Designing a nanobody against a Deefgea STAS/SEC14 domain-containing protein

Target, the STAS/SEC14 domain-containing protein from Deefgea: MISISHEAKYTHAVVFEQFTLQDYKEFEDNVLYDIRFHGATRLLLDLRLMDGYTIDMALEEIRFSKQNRQNFDRVAVVSDDQWVVWSVWLNQVISESEIKVFADIVSAQQWLEDMNIAA

Starting nanobody binder, numbered sequentially along the chain: EVQLVESGGGLVQAGGSLRLSCAASGFTSDNYISGWYRQAPGKQRVVVASINIGDITAYPDSVKGRFTISRDNAKNTVYLQMNSLKPEDTAVYYCAKFRVSNLRSGHWGQGTQVTVSS

All structures and binding outcomes here are computed predictions, not experimental measurements.

1. Q: What's the likely effect of S34L/L103V? A: Likely a large loss in binding. The binder's L103, in CDR3, hydrogen-bonds backbone to backbone with target D51 and rests on target G52 and Y53, while its S34, in CDR1, has no steady partner. The variant cannot be placed reliably, so neither swap can be singled out.

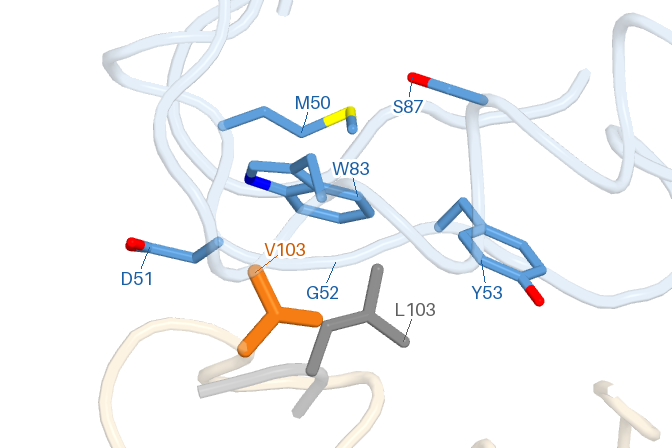
L103V near target D51, G52 and Y53, with the old side chain gray, the new one orange and target residues blue. Dashes in these pictures mark polar contacts in a single prediction; the discussion ignores those that don't recur across predictions.

2. Q: If N52L were made, would binding suffer? A: No, predicted binding improves. This CDR2 position gives up a hydrogen bond to target Y53 and settles against target S87, while binder I33 also leaves target Y53. A nonpolar side chain may suit this largely hydrophobic face better. N52L joins the baseline, the best design so far.

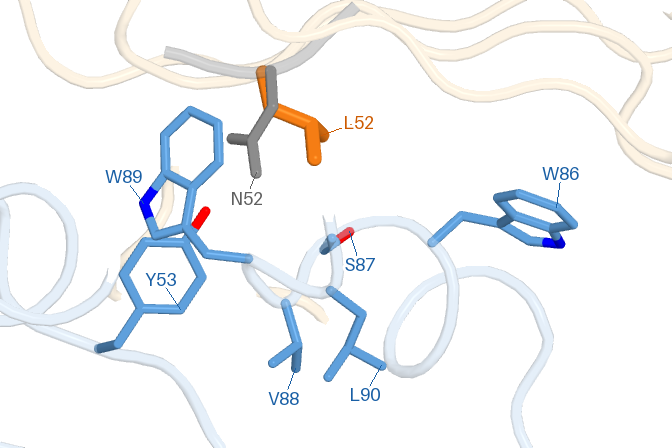
N52L beside target Y53, W86 and S87.

3. Q: Would I53L/L103F disrupt binding? A: Yes, severely, by prediction. In the baseline, CDR2's I53 lies against target I55 and L59, and binder L103 against target G52, Y53 and S87. Both replacements stay hydrophobic, so shape may be the trouble, but no dependable pose emerges to show it.

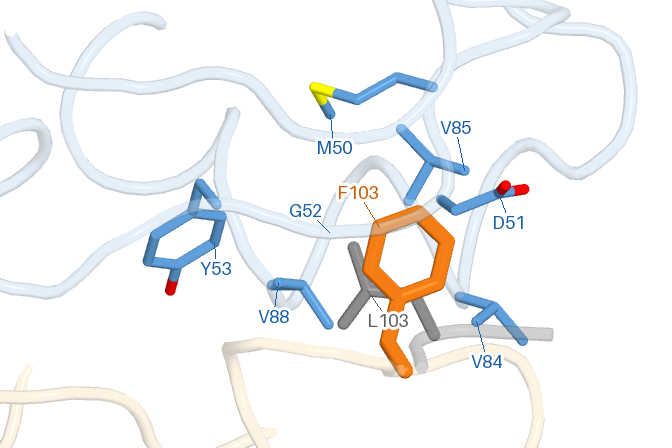
L103F near target D51, G52 and Y53.

4. Q: Would G54L/L103F compromise the binder's hold? A: Yes, likely by a wide margin. In CDR2, the new L54 only grazes target L59. Binder F103 reaches target M50, W83 and W86, but the pose moves and the binder's Y37, V47 and L52 each lose a contact, which may outweigh the ring's gains.

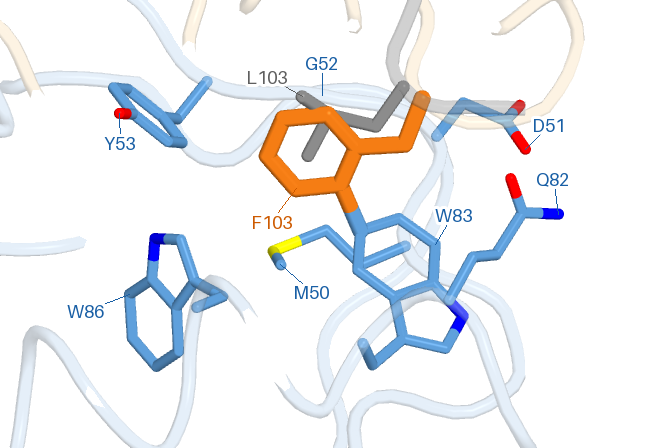
L103F among target M50, Y53, W83 and W86.

5. Q: What's the likely effect of F98Y/L103F? A: Likely a steep drop in binding. CDR3's Y98 keeps its contact with target W83 and adds hydrogen bonds to target Y53 and S87, while binder F103 spreads onto target M50, W83 and V84. Yet binder V47, P60 and R104 lose contacts, suggesting that the added bulk fits at a cost elsewhere.

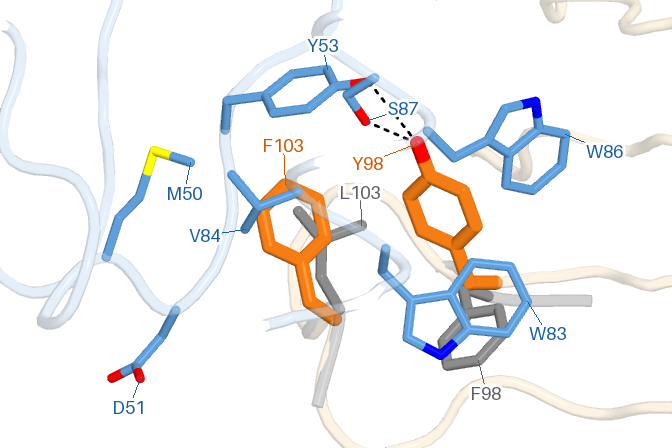
F98Y/L103F with target M50, Y53, W83 and S87.

6. Q: If N102D/L103M were made, would binding suffer? A: Yes, it is expected to suffer greatly. CDR3's N102 sits at the edge of target D51, so an aspartate could bring like charges together, and flexible methionine may fill the neighboring leucine's place poorly. Without a trustworthy pose, both ideas remain guesses.

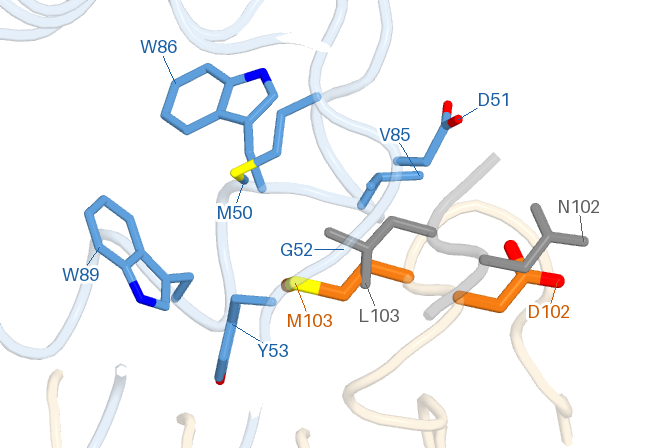
N102D/L103M near target M50, D51 and Y53.

7. Q: Would I33V/F98W disrupt binding? A: Yes, modelled binding weakens. CDR1's I33 leans on target S87, and binder F98 on target W83, whereas their replacements merely brush target Y53 and Q82, respectively. Binder A58 and P60 also leave target W86. The larger ring brings no extra packing.

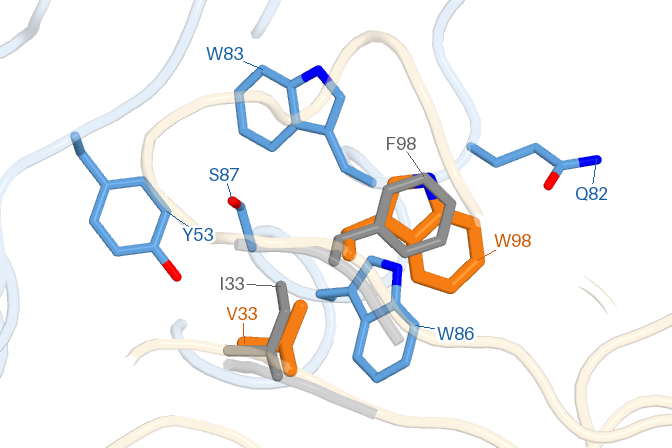
I33V/F98W with target Y53, Q82, W83 and S87.

8. Q: Would L103R/R104K compromise the binder's hold? A: Yes, probably severely. CDR3's R104 forms salt bridges with target D51 and D81 and hydrogen-bonds to the backbone of target R48 and M50. Lysine keeps the charge with fewer hydrogen-bonding options, and binder R103 puts a charge where leucine packs. Either could matter, but the variant's placement is uncertain.

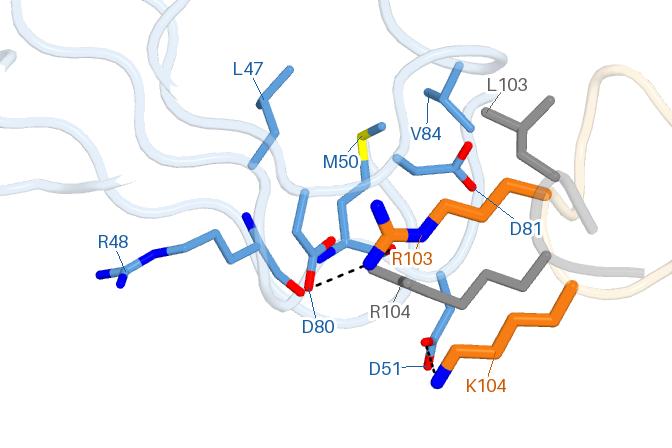
L103R/R104K near target R48, M50, D51 and D81.

9. Q: What's the likely effect of N31D/F98I? A: Likely a gain in binding. Binder I98 meets both target W83 and W86, where phenylalanine meets only the first, and CDR1's D31 eases off target I55. The pose shifts, bringing binder I33 and Y37 onto target W86 and binder V47 onto target W89. The smaller side chain may permit this reseating, though the swaps are not separated here. Both enter the baseline.

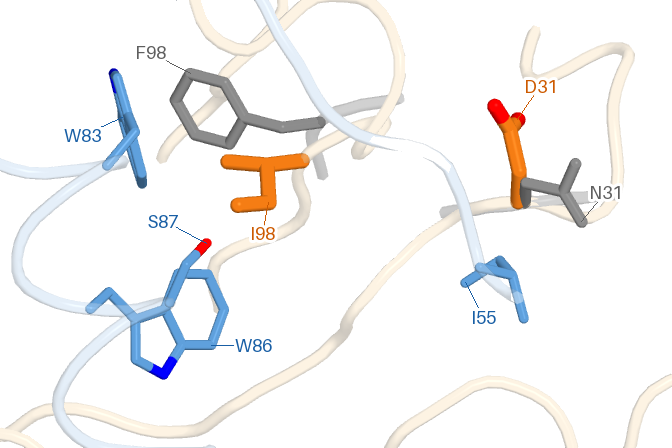
N31D/F98I with target I55, W83 and W86.

10. Q: If I33V/V100L were made, would binding suffer? A: No, it is predicted to hold steady. Binder V33 still covers target W86 and L90. CDR3's L100 loses target I55 but keeps the backbone hydrogen bond to target Y53, which does not directly involve its side chain. The baseline stays unchanged.

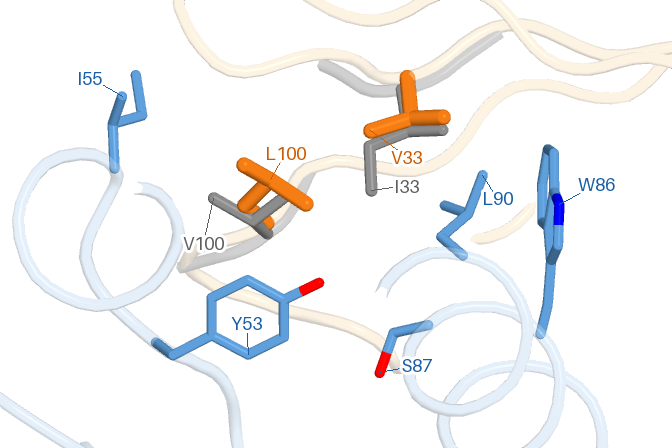
I33V/V100L with target Y53, I55, W86 and L90.

11. Q: Would S50I/L103Y disrupt binding? A: Yes, computed binding falls sharply. CDR2's S50 hydrogen-bonds to target W86, something an isoleucine side chain cannot do, and tyrosine adds bulk at binder position 103. No reliable complex is available to show which matters.

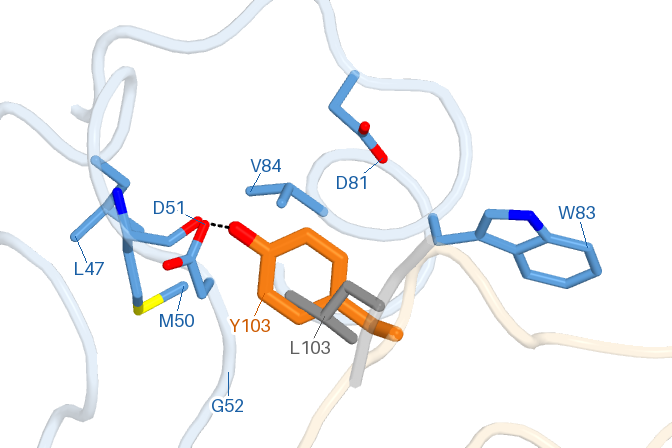
L103Y near target M50, D51, G52 and V84.

12. Q: Would I33V/L103P compromise the binder's hold? A: Yes, likely a great deal, and the pose becomes uncertain. Proline lacks an amide hydrogen and restricts the backbone, so it could break the pairing with target D51. Since I33V is tolerated in trial 10, proline is the likelier cause.

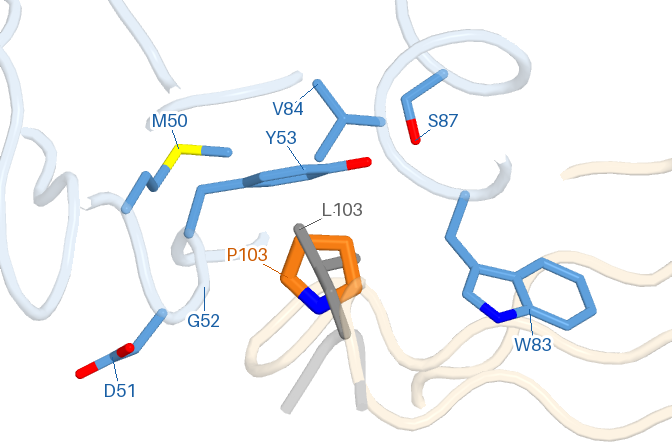
L103P near target D51, G52 and Y53.

13. Q: What's the likely effect of S34D/G35F? A: Likely a loss in binding. Both original CDR1 residues only skim target W86. Binder D34 finds no steady partner, and F35 presses on target W86 and S87. Meanwhile binder I33 and Y37 lose that tryptophan, as though the new ring displaces them.

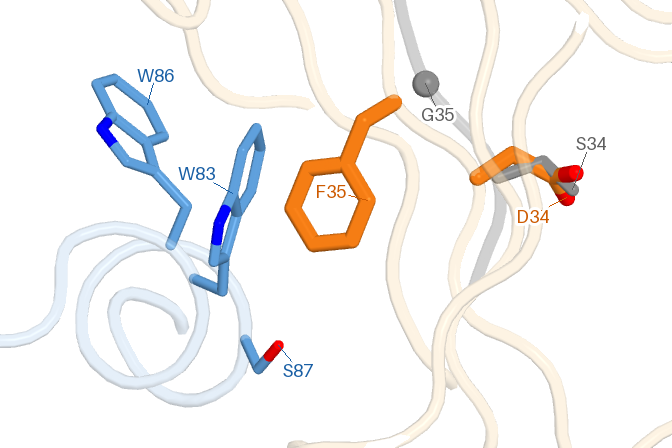
S34D/G35F with target W83, W86 and S87.

14. Q: If L52Y/T57H were made, would binding suffer? A: No, it is expected to improve. Binder L52 rests only on target I94, whereas tyrosine also reaches target I62, L90 and N91 and hydrogen-bonds to N91. CDR2's H57 makes no lasting contact, so the polar-tipped ring is the more plausible contributor. Both swaps pass into the baseline.

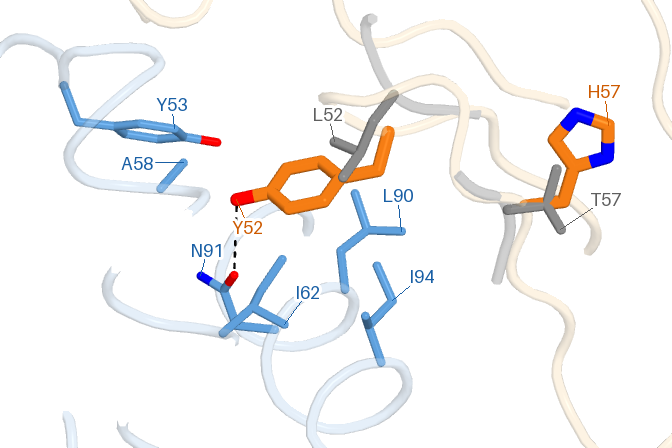
L52Y/T57H with target I62, L90, N91 and I94.

15. Q: Would D31N/Y52N disrupt binding? A: Yes, the predicted loss is large. Binder position 31 touches target I55 either way, but binder N52 retains only target L90 among tyrosine's partners, and binder I33 and S50 slip off that leucine. This supports the inference that the ring matters.

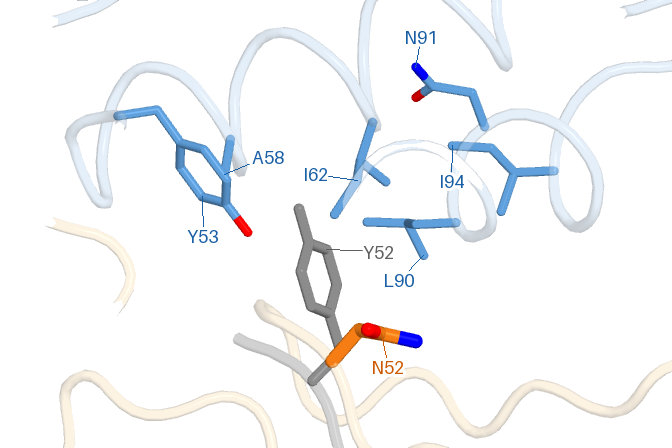
Y52N beside target I62, L90, N91 and I94.

16. Q: Would I98F compromise the binder's hold? A: Yes, likely severely. Isoleucine nestles against target W83 and W86, while phenylalanine finds no stable contact. The pose moves, taking binder I33 off target W86 and L90. This lone swap isolates position 98, where the ring seems too bulky for the baseline's fit.

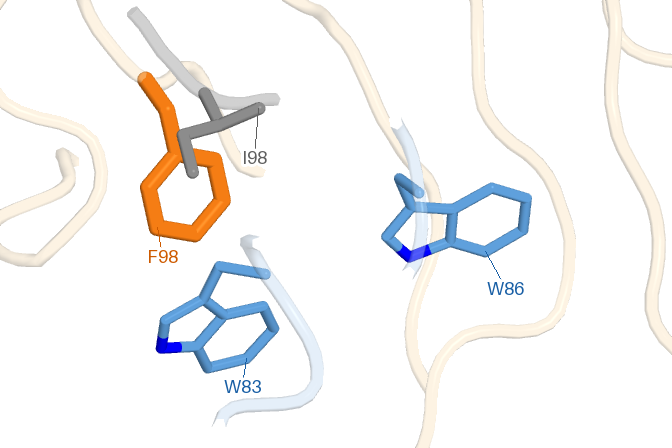
I98F beside target W83 and W86.

17. Q: What's the likely effect of S101D/L103G? A: Likely a major loss in binding. CDR3 gives up two backbone hydrogen bonds, from its S101 to target Q18 and from its L103 to target D51, leaving only glancing contacts at both positions. Glycine's flexibility or aspartate's charge may unsettle the loop.

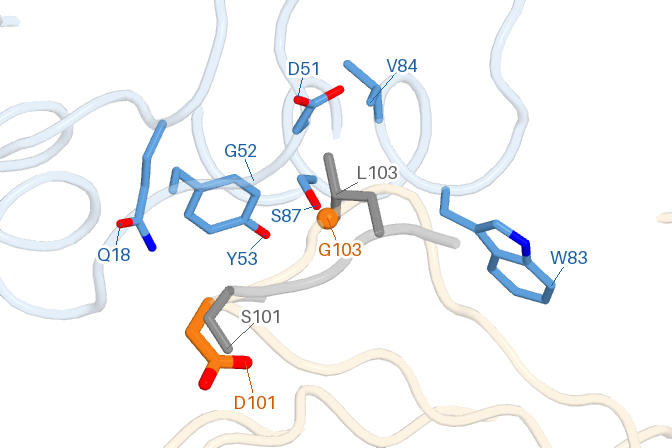
S101D/L103G with target Q18, D51, G52 and Y53.

18. Q: If L103I were made, would binding suffer? A: No, modelled binding stays about level. Isoleucine preserves the backbone bond to target D51 and adds packing on target Y53 and V84. An aliphatic side chain of leucine's size apparently serves equally well, and the baseline keeps leucine.

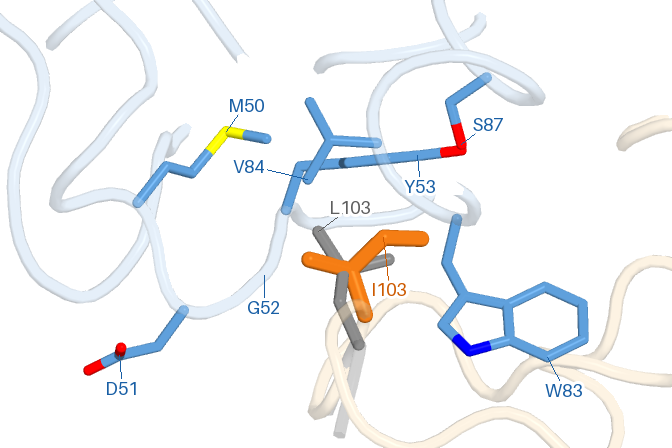
L103I among target D51, G52, Y53 and V84.

19. Q: Would I98F/S101P disrupt binding? A: Yes, predicted binding is far weaker, with no credible pose. I98F replaces a binder contact with target W83 and W86 and is already costly alone. Proline might also disturb the backbone bond to target Q18, but its share is unknown.

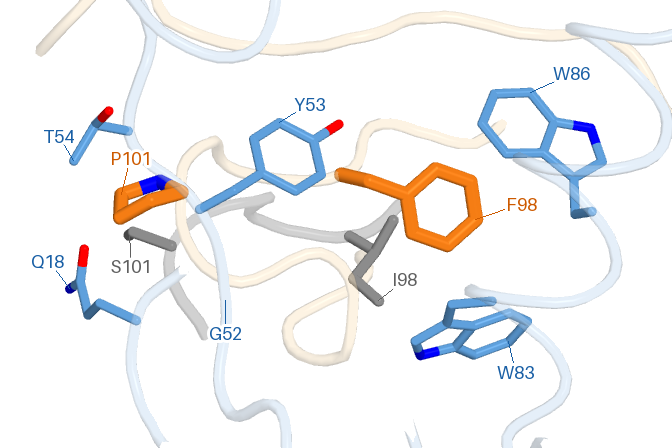
I98F/S101P near target Q18, W83 and W86.

The best design comes from trial 14, carries N31D/N52Y/T57H/F98I, and is predicted to bind far better than the start, with a confidently modelled interface: EVQLVESGGGLVQAGGSLRLSCAASGFTSDDYISGWYRQAPGKQRVVVASIYIGDIHAYPDSVKGRFTISRDNAKNTVYLQMNSLKPEDTAVYYCAKIRVSNLRSGHWGQGTQVTVSS

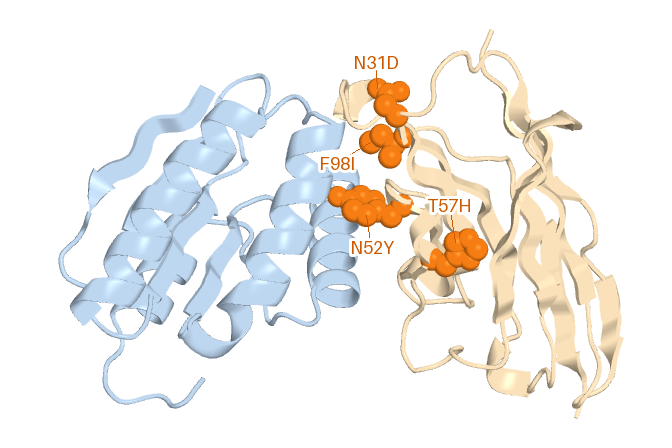
The final complex, with the target pale blue, the binder pale orange and side chains changed from the start as orange spheres.

The predictions favor a binder that covers the target's hydrophobic helical face, especially W83, W86, W89, L90 and I94. On the binder, that means isoleucine at 98 against the first two tryptophans, and tyrosine at 52 to pack broadly and hydrogen-bond to target N91. Binder I33, framework Y37 and V47, and the small, polar S50 surround target W86. The binder's D31 and H57 are carried along without separate evidence of benefit.

The predictions also favor keeping CDR3's backbone bonds, from binder V100, S101 and L103 to target Y53, Q18 and D51, along with binder R104's salt bridge to target D51. Leucine or isoleucine suits position 103. Every other replacement tried there fares much worse, though always alongside a second swap. The results argue against aromatic residues at 98, proline or glycine in this stretch of CDR3, and bulk that gains local contacts while costing established ones.